The binder covers a mostly helical patch of a bacterial integrase, where small polar and hydrophobic side chains lie beside a positively charged loop. It is a helical minibinder of 94 residues.

Target sequence, possibly one domain of the protein: MIDHESQFLDFIVHRGVGSKDVVASSPVSYISYLNSVAKLIGRDITPALLRNESDVLKIARCISGKRKPKTIQNYCTAMRQYADMVAAKGL

Starting binder sequence: SSEAEELAREFKRKYIAIHLRMEEVKAEAEEEGDDEMEELMESLIQLLDRLFVRFQQAGGDEEEYRRLLEEQEAINRRFRRLVRRWERRKRRRQ

Modelled complex:
């Protein structure tokens, strides 16, 4: 479960236009990545879970042995976008 | 709304649905350690995304939307065949 999913999609779409930080994956992939993270950790994706980079790295360490490094990198990219949304929107 | 608008809405709806299914299969393949299937799904996702870029550039051209829908369905058929083959392989390993 992804809290603020619609708001996150909107955030990613606006960042993807002309921005090099979101060029690598479509917004649909980021939703899938966050759903995979939620499944792996058994917790919903919420603003309290993903406040900043430190939270992202903590979760990445917790799941690092469960998926390939490339997959963890993709998940981290999605988590960073979510954390950026949390910070930008004051959620 | 025009015929082009209807085709564009259909393309976007199908793009989202197919993309999500491909990501689900990719995640299952990774969980099962099937590197070949995982790479095949990634390749299909890249093809689908390249088609979406062309869709964004079509500018309301009805004929281009029809071509894009045909190509999207071809990718979807290839995806479905790969999933069926993959599922058969899994059954034989059991």
């Amino acid at each position: 479960m992804i809290d603020h999913e619609s708001q996150f999609l909107d955030f990613i779409v606006h960042r993807g236009v002309g921005s090099k930080d979101v060029v690598a994956s479509s917004p649909v992939s980021y939703i899938s990545y966050l759903n995979s993270v939620a499944k792996l950790i058994g917790r919903d994706i919420t603003p309290a879970l993903l406040r900043n980079e430190s939270d992202v790295l903590k979760i990445a360490r917790c799941i690092s042995g469960k998926r390939k490094p490339k997959t963890i990198q993709n998940y981290c990219t999605a988590m960073r976008q979510y954390a950026d949304m949390v910070a930008a929107k004051g959620l | 709304s025009s015929e082009a608008e209807e085709l564009a809405r259909e393309f976007k709806r199908k793009y989202i649905a197919i993309h999500l299914r491909m990501e689900e299969v990719k995640a299952e393949a990774e969980e099962e350690g099937d590197d070949e299937m995982e790479e095949l799904m990634e390749s299909l996702i890249q093809l689908l995304d390249r088609l979406f870029v062309r869709f964004q550039q079509a500018g309301g051209d009805e004929e281009e939307y029809r071509r894009l829908l045909e190509e999207q369905e071809a990718i979807n058929r290839r995806f479905r065949r790969l999933v069926r083959r993959w599922e058969r392989r899994k059954r034989r390993r059991q």

All structures and binding changes here are computed predictions, not experimental observations. Each trial alters the current lead, the best design so far. Residues belong to the binder unless marked as the target's.

Q: After E23A/E38Q, does binding to the target go down?

A: Yes, predicted binding goes down, so the starting design remains the current lead. E23, on helix 1, hydrogen-bonds to target S29 and rests against target S32, while E38, on helix 2, forms a salt bridge with target K68. Alanine cannot make that hydrogen bond, and glutamine lacks the charge. Either loss could matter, but the variant cannot be placed reliably on the target.

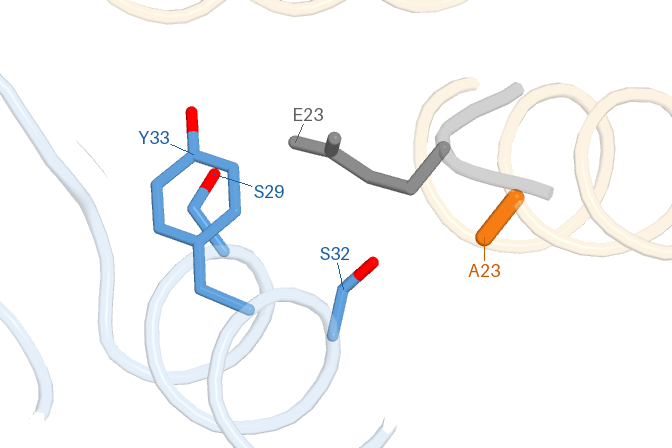
E23A is shown with the old side chain gray, the new one orange, and target S29, S32 and Y33 blue. Each close-up shows one of several predicted models, with close polar atoms joined by dashes; the text follows the consensus of the predictions, so the two can differ.

Q: Does M22A/E28D affect how the binder binds the target?

A: It seems to: predicted binding improves, and both changes are carried forward. Each shortens a helix 1 side chain that has no lasting contact with the target before or after, so the contacts do not explain the gain.

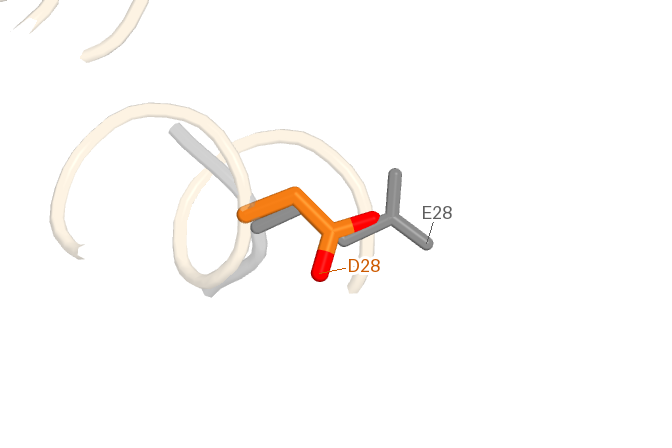
E28D is shown, with no target residue near enough to draw.

Q: Would E32A/Q56K/V83A hurt how this binder sticks to the target?

A: No, it is predicted to have no real effect, and the current lead stands. These positions, on helices 1, 2 and 3 respectively, make no steady contact in either design, which probably explains their tolerance.

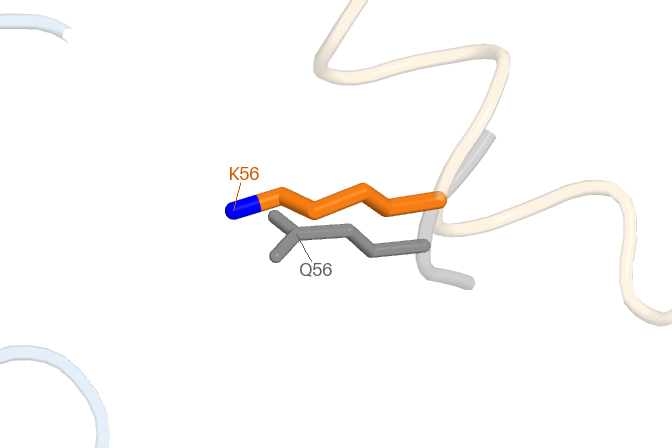
Q56K is shown, with no target residue within drawing range.

Q: After Y15M/E30M/R50E, does binding go down?

A: No, predicted binding rises sharply instead, and this becomes the current lead. On helix 1, Y15's hydrogen bond to target S26 gives way to hydrophobic contact between M15 and target V28. M30 still lies against target K68, but gives up E30's hydrogen bond to that residue's backbone and its contacts with target R67 and T71. Position 50, on helix 2, stays out of the interface.

The binder also shifts. I16 meets target I31, and both H19 and the backbone of L20 hydrogen-bond to target S32. Meanwhile L20 leaves target V28, and H19 and E23 lose their hydrogen bonds to target S26 and S29, respectively. The new seating may underlie the gain, but no single change can be credited.

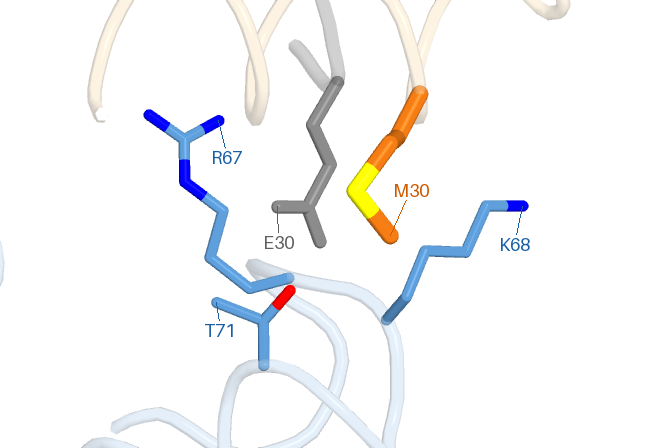
E30M is shown with target R67, K68 and T71.

Q: Does L20Y/L40E make a difference to binding?

A: It seems to: modelled binding improves, and both changes join the current lead. Y20 keeps leucine's backbone hydrogen bond to target S32 and its packing against target S32 and N35, and also reaches target S36. Nearby, E24 gains a hydrogen bond to target S36 and a salt bridge with target R67. A larger, polar-tipped ring plausibly suits this polar patch, although L40E, away from the interface on helix 2, may contribute too.

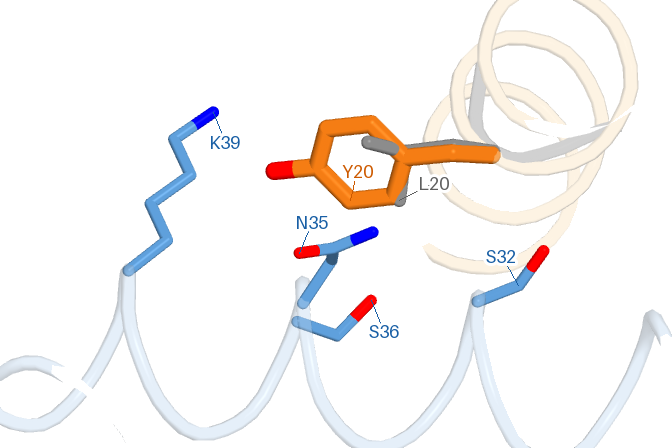
L20Y is shown with target S32, N35, S36 and K39.

Q: Would Y20I/E31Q hurt the binder's hold on the target?

A: Yes, it is predicted to hurt badly, and the pair is dropped. I20 retains the contacts with target S32 and N35 but falls short of target S36. E31 lies against target R67 and K68 and hydrogen-bonds to the latter's backbone, whereas Q31 only grazes that loop. E24 also loses target S36 and R67, and I16 loses target I31, suggesting a loosening along helix 1.

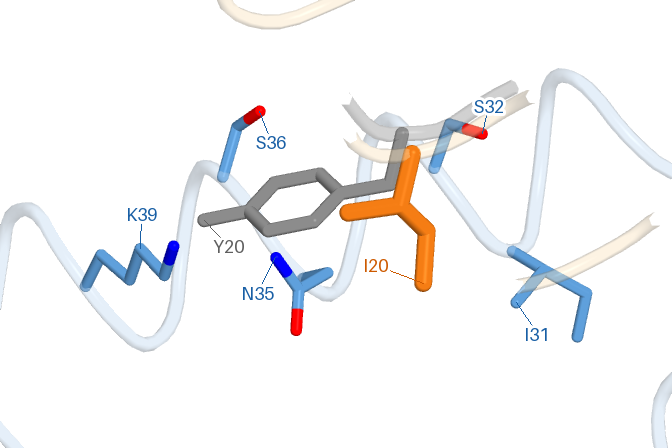
Y20I is shown with target I31, S32, N35, S36 and K39.

Q: After E24L/A27V/D49E, does binding fall?

A: Yes, predicted binding falls steeply, so the current lead stays. E24 hydrogen-bonds to target S36 and pairs with target K39 and R67, which nonpolar leucine cannot do. V27 touches target R67 as alanine does, but D28 and E31 lose their contacts with that arginine. On helix 2, the longer E49 hydrogen-bonds to target S29 in place of target S26. The disrupted polar network is a likely cause.

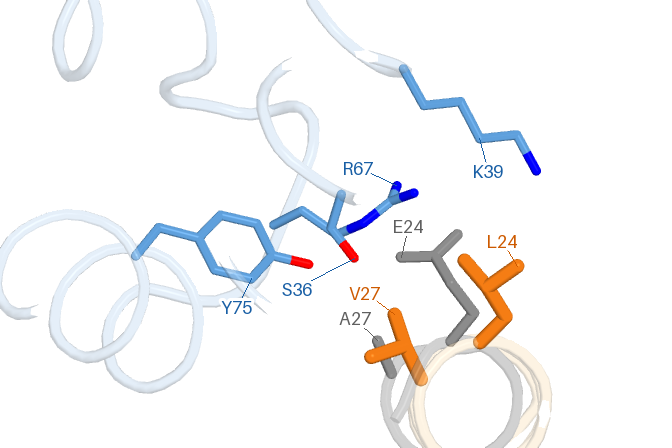
E24L/A27V is shown with target S36, K39, R67 and Y75.

Q: Does I16N/Y20H affect binding to the target?

A: It seems to: predicted binding weakens greatly, and neither change is kept. Asparagine puts a polar group where I16 meets hydrophobic target I31, and histidine offers a smaller ring where Y20 spans target S32, N35 and S36. Poorer packing is only an inference, since the variant's position is uncertain.

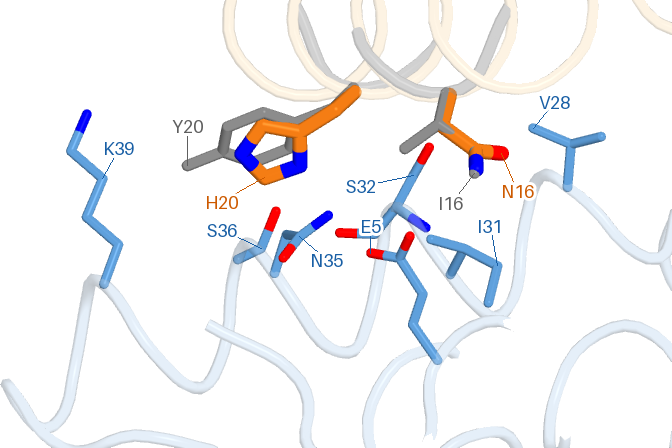
I16N/Y20H is overlaid on the current lead's pose, near target residues including I31, S32, N35 and S36.

Q: Would D28N/E31K/D49E hurt how the binder sticks?

A: Yes, a large loss is predicted, and the current lead is unchanged. No dependable complex emerges, but charge offers a possible reason: N28 cannot form D28's salt bridge with target R67, and K31 brings a positive charge to target R67 and K68. D49E also lengthens the side chain that hydrogen-bonds to target S26.

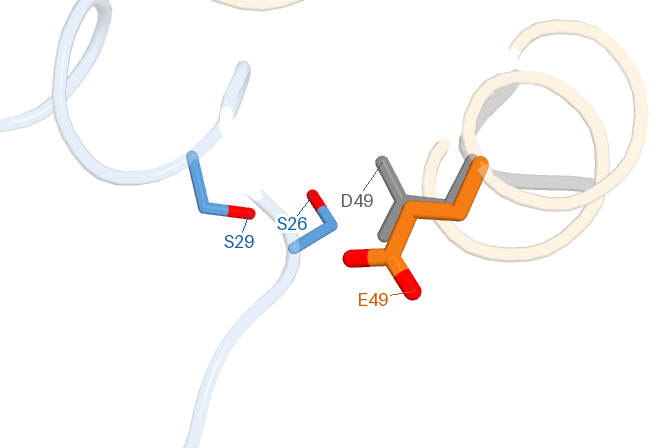
D49E is overlaid on the current lead's pose, beside target S26 and S29.

Q: After H19N/D28Q, does binding go down?

A: Yes, computed binding goes far down, and the variant is set aside. H19 lies against target V28 and S29 while hydrogen-bonding to target S32, a double role that the smaller asparagine may not fill. Q28 lacks the charge that pairs with target R67. The effects cannot be separated, and the new contacts are uncertain.

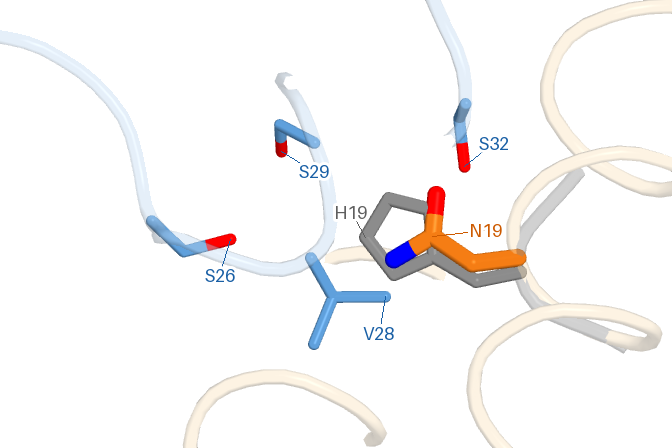
H19N is overlaid on the current lead's pose, beside target S26, V28, S29 and S32.

Q: Does M15V/A27V/D49Y alter how the binder binds?

A: It seems to: predicted binding is much weaker, so the current lead holds. V15 shortens the side chain facing target V28, V27 adds bulk beside target R67, and Y49 puts a large ring where aspartate hydrogen-bonds to target S26. Crowding is plausible, though there is no trustworthy placement to confirm it.

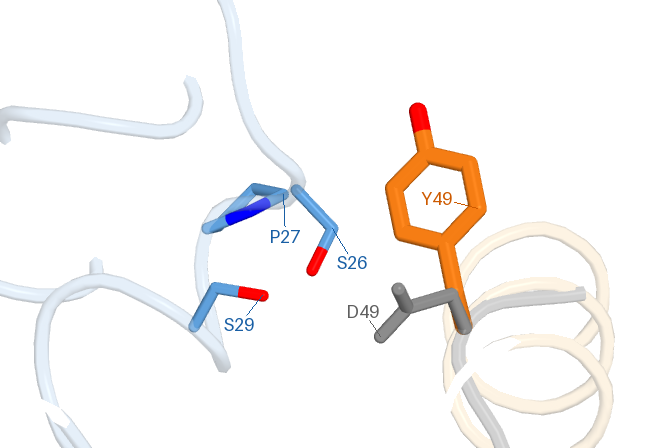
D49Y is overlaid on the current lead's pose, beside target S26, P27 and S29.

Q: Would M15V/E31F hurt binding?

A: No, little effect is expected, and the current lead is retained. V15 only brushes target V28, and I16 loses target I31. F31 gives up glutamate's hydrogen bond to the backbone of target K68 but lies along target G65, K66 and R67, which may compensate. This suggests that M15V alone does not explain the previous trial's loss.

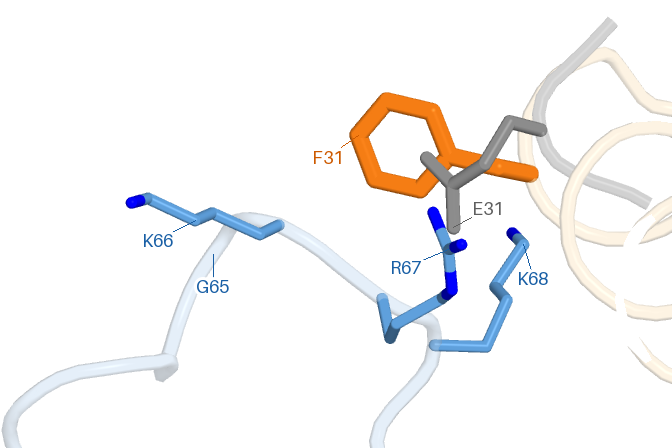
E31F is shown with target G65, K66, R67 and K68.

Q: After E24D/A27L, does binding drop?

A: Yes, predicted binding drops a long way, and both changes are discarded. The shorter D24 keeps the salt bridge with target K39 but misses target S36 and R67. Unlike alanine, L27 merely skims target R67, and D28 loses its bridge to that residue. E31 trades its packing on target R67 for a salt bridge and loses its hydrogen bond to target K68. New contacts, I16 with target E5 and F52 with target V13, do not make up the difference. Reach at position 24 and small size at 27 may both matter.

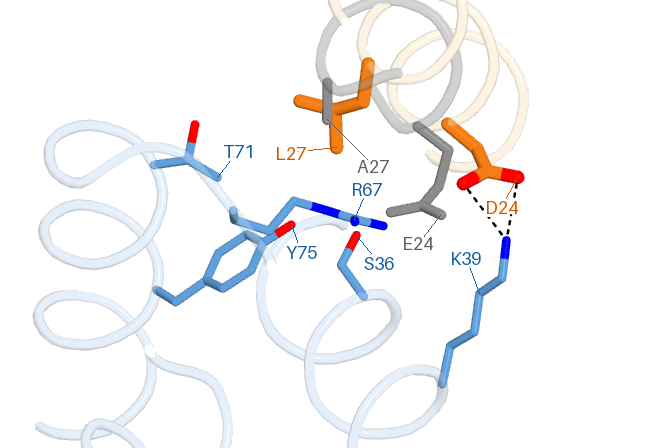
E24D/A27L is shown with target S36, K39, R67, T71 and Y75.

Q: Does A27D/F52M affect binding?

A: It seems to: modelled binding weakens severely, leaving the current lead in place. F52, on helix 2, covers target L9, P27 and V28, a hydrophobic patch that flexible methionine may fill less well. D27 might attract target R67, but it is larger than alanine and sits among the acidic E24, D28 and E31. Both ideas are tentative, as the variant has no well-defined position.

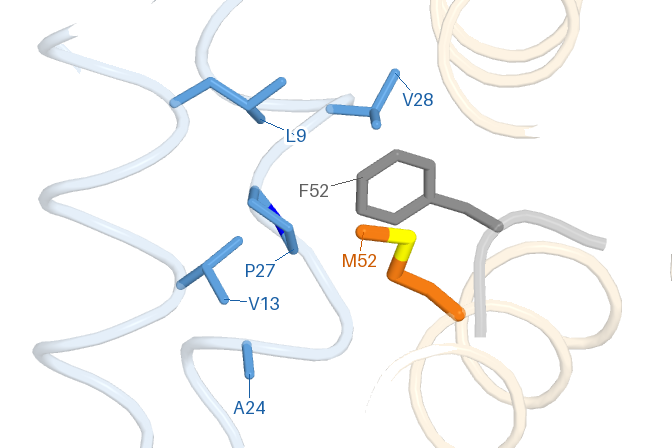
F52M is overlaid on the current lead's pose, beside target L9, V13, A24, P27 and V28.

Q: Would K12F/E24T/D49N hurt the binder's grip?

A: Yes, it is predicted to hurt a great deal, and none of it is kept. On helix 1, F12 reaches target L9 where lysine has no steady contact, and I16 gains target V28. However, F52 loses target L9 and E31 loses target K68. T24 forfeits the salt bridges and scarcely meets target S36, while N49 loses the hydrogen bond to target S26. The added hydrophobic contact apparently cannot offset these losses.

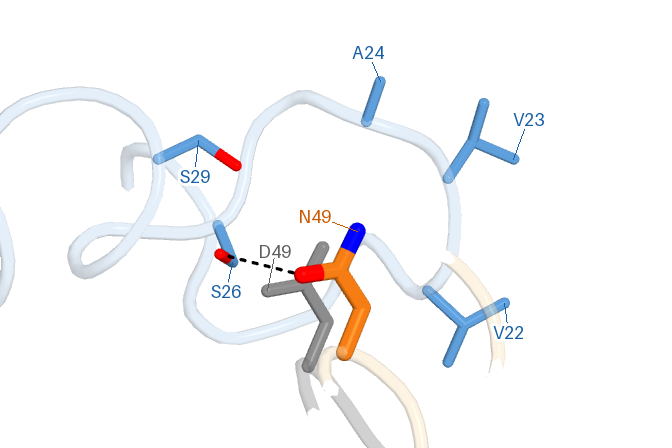
D49N is shown with target V22, V23, A24, S26 and S29.

Q: After I16V/E23D, does binding go down?

A: No, predicted binding stays about level, and the current lead remains. V16 still meets target I31, and D23 still rests against target S32 and Y33. Both side chains shrink but keep their chemistry, which appears to be enough.

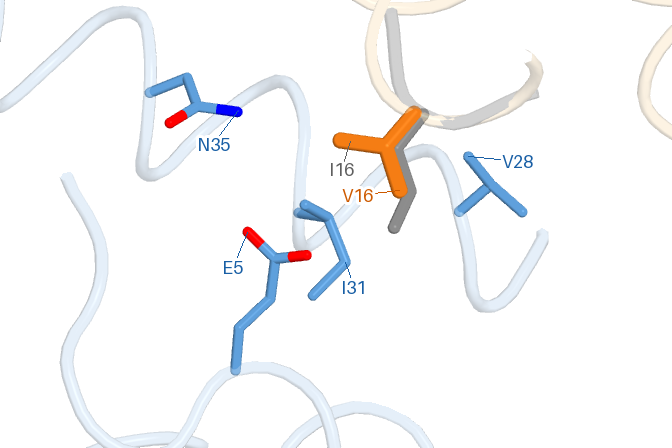
I16V is shown with target E5, V28, I31 and N35.

The best design overall carries M22A/E28D, Y15M/E30M/R50E and L20Y/L40E. It is predicted to bind far better than the start, with a confidently modelled interface.

Final binder sequence: SSEAEELAREFKRKMIAIHYRAEEVKADAMEEGDDEMEEEMESLIQLLDELFVRFQQAGGDEEEYRRLLEEQEAINRRFRRLVRRWERRKRRRQ

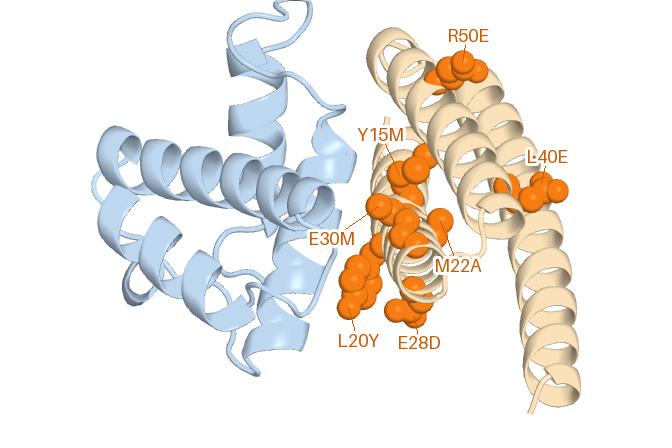
The whole final complex shows the target in pale blue, the binder in pale orange, and side chains that differ from the start as orange spheres.

Against this target, the predictions favor hydrophobic side chains at M15, I16 and F52, covering target L9, P27, V28 and I31. They favor rings at H19 and Y20 around target S32, and a short acid at D49 for target S26. At the basic end, they favor a long acid at E24 to reach target S36, K39 and R67, a small A27 and an acidic D28 beside target R67, and M30 and E31 against target K68.

The paired changes I16V/E23D and M15V/E31F appear tolerated. The predictions argue against shortening or neutralizing E24, neutralizing D28, enlarging A27, placing a polar residue at 16 or a positive one at 31, and replacing H19, Y20, D49 or F52. Because every trial combines changes, each single-position preference remains an inference.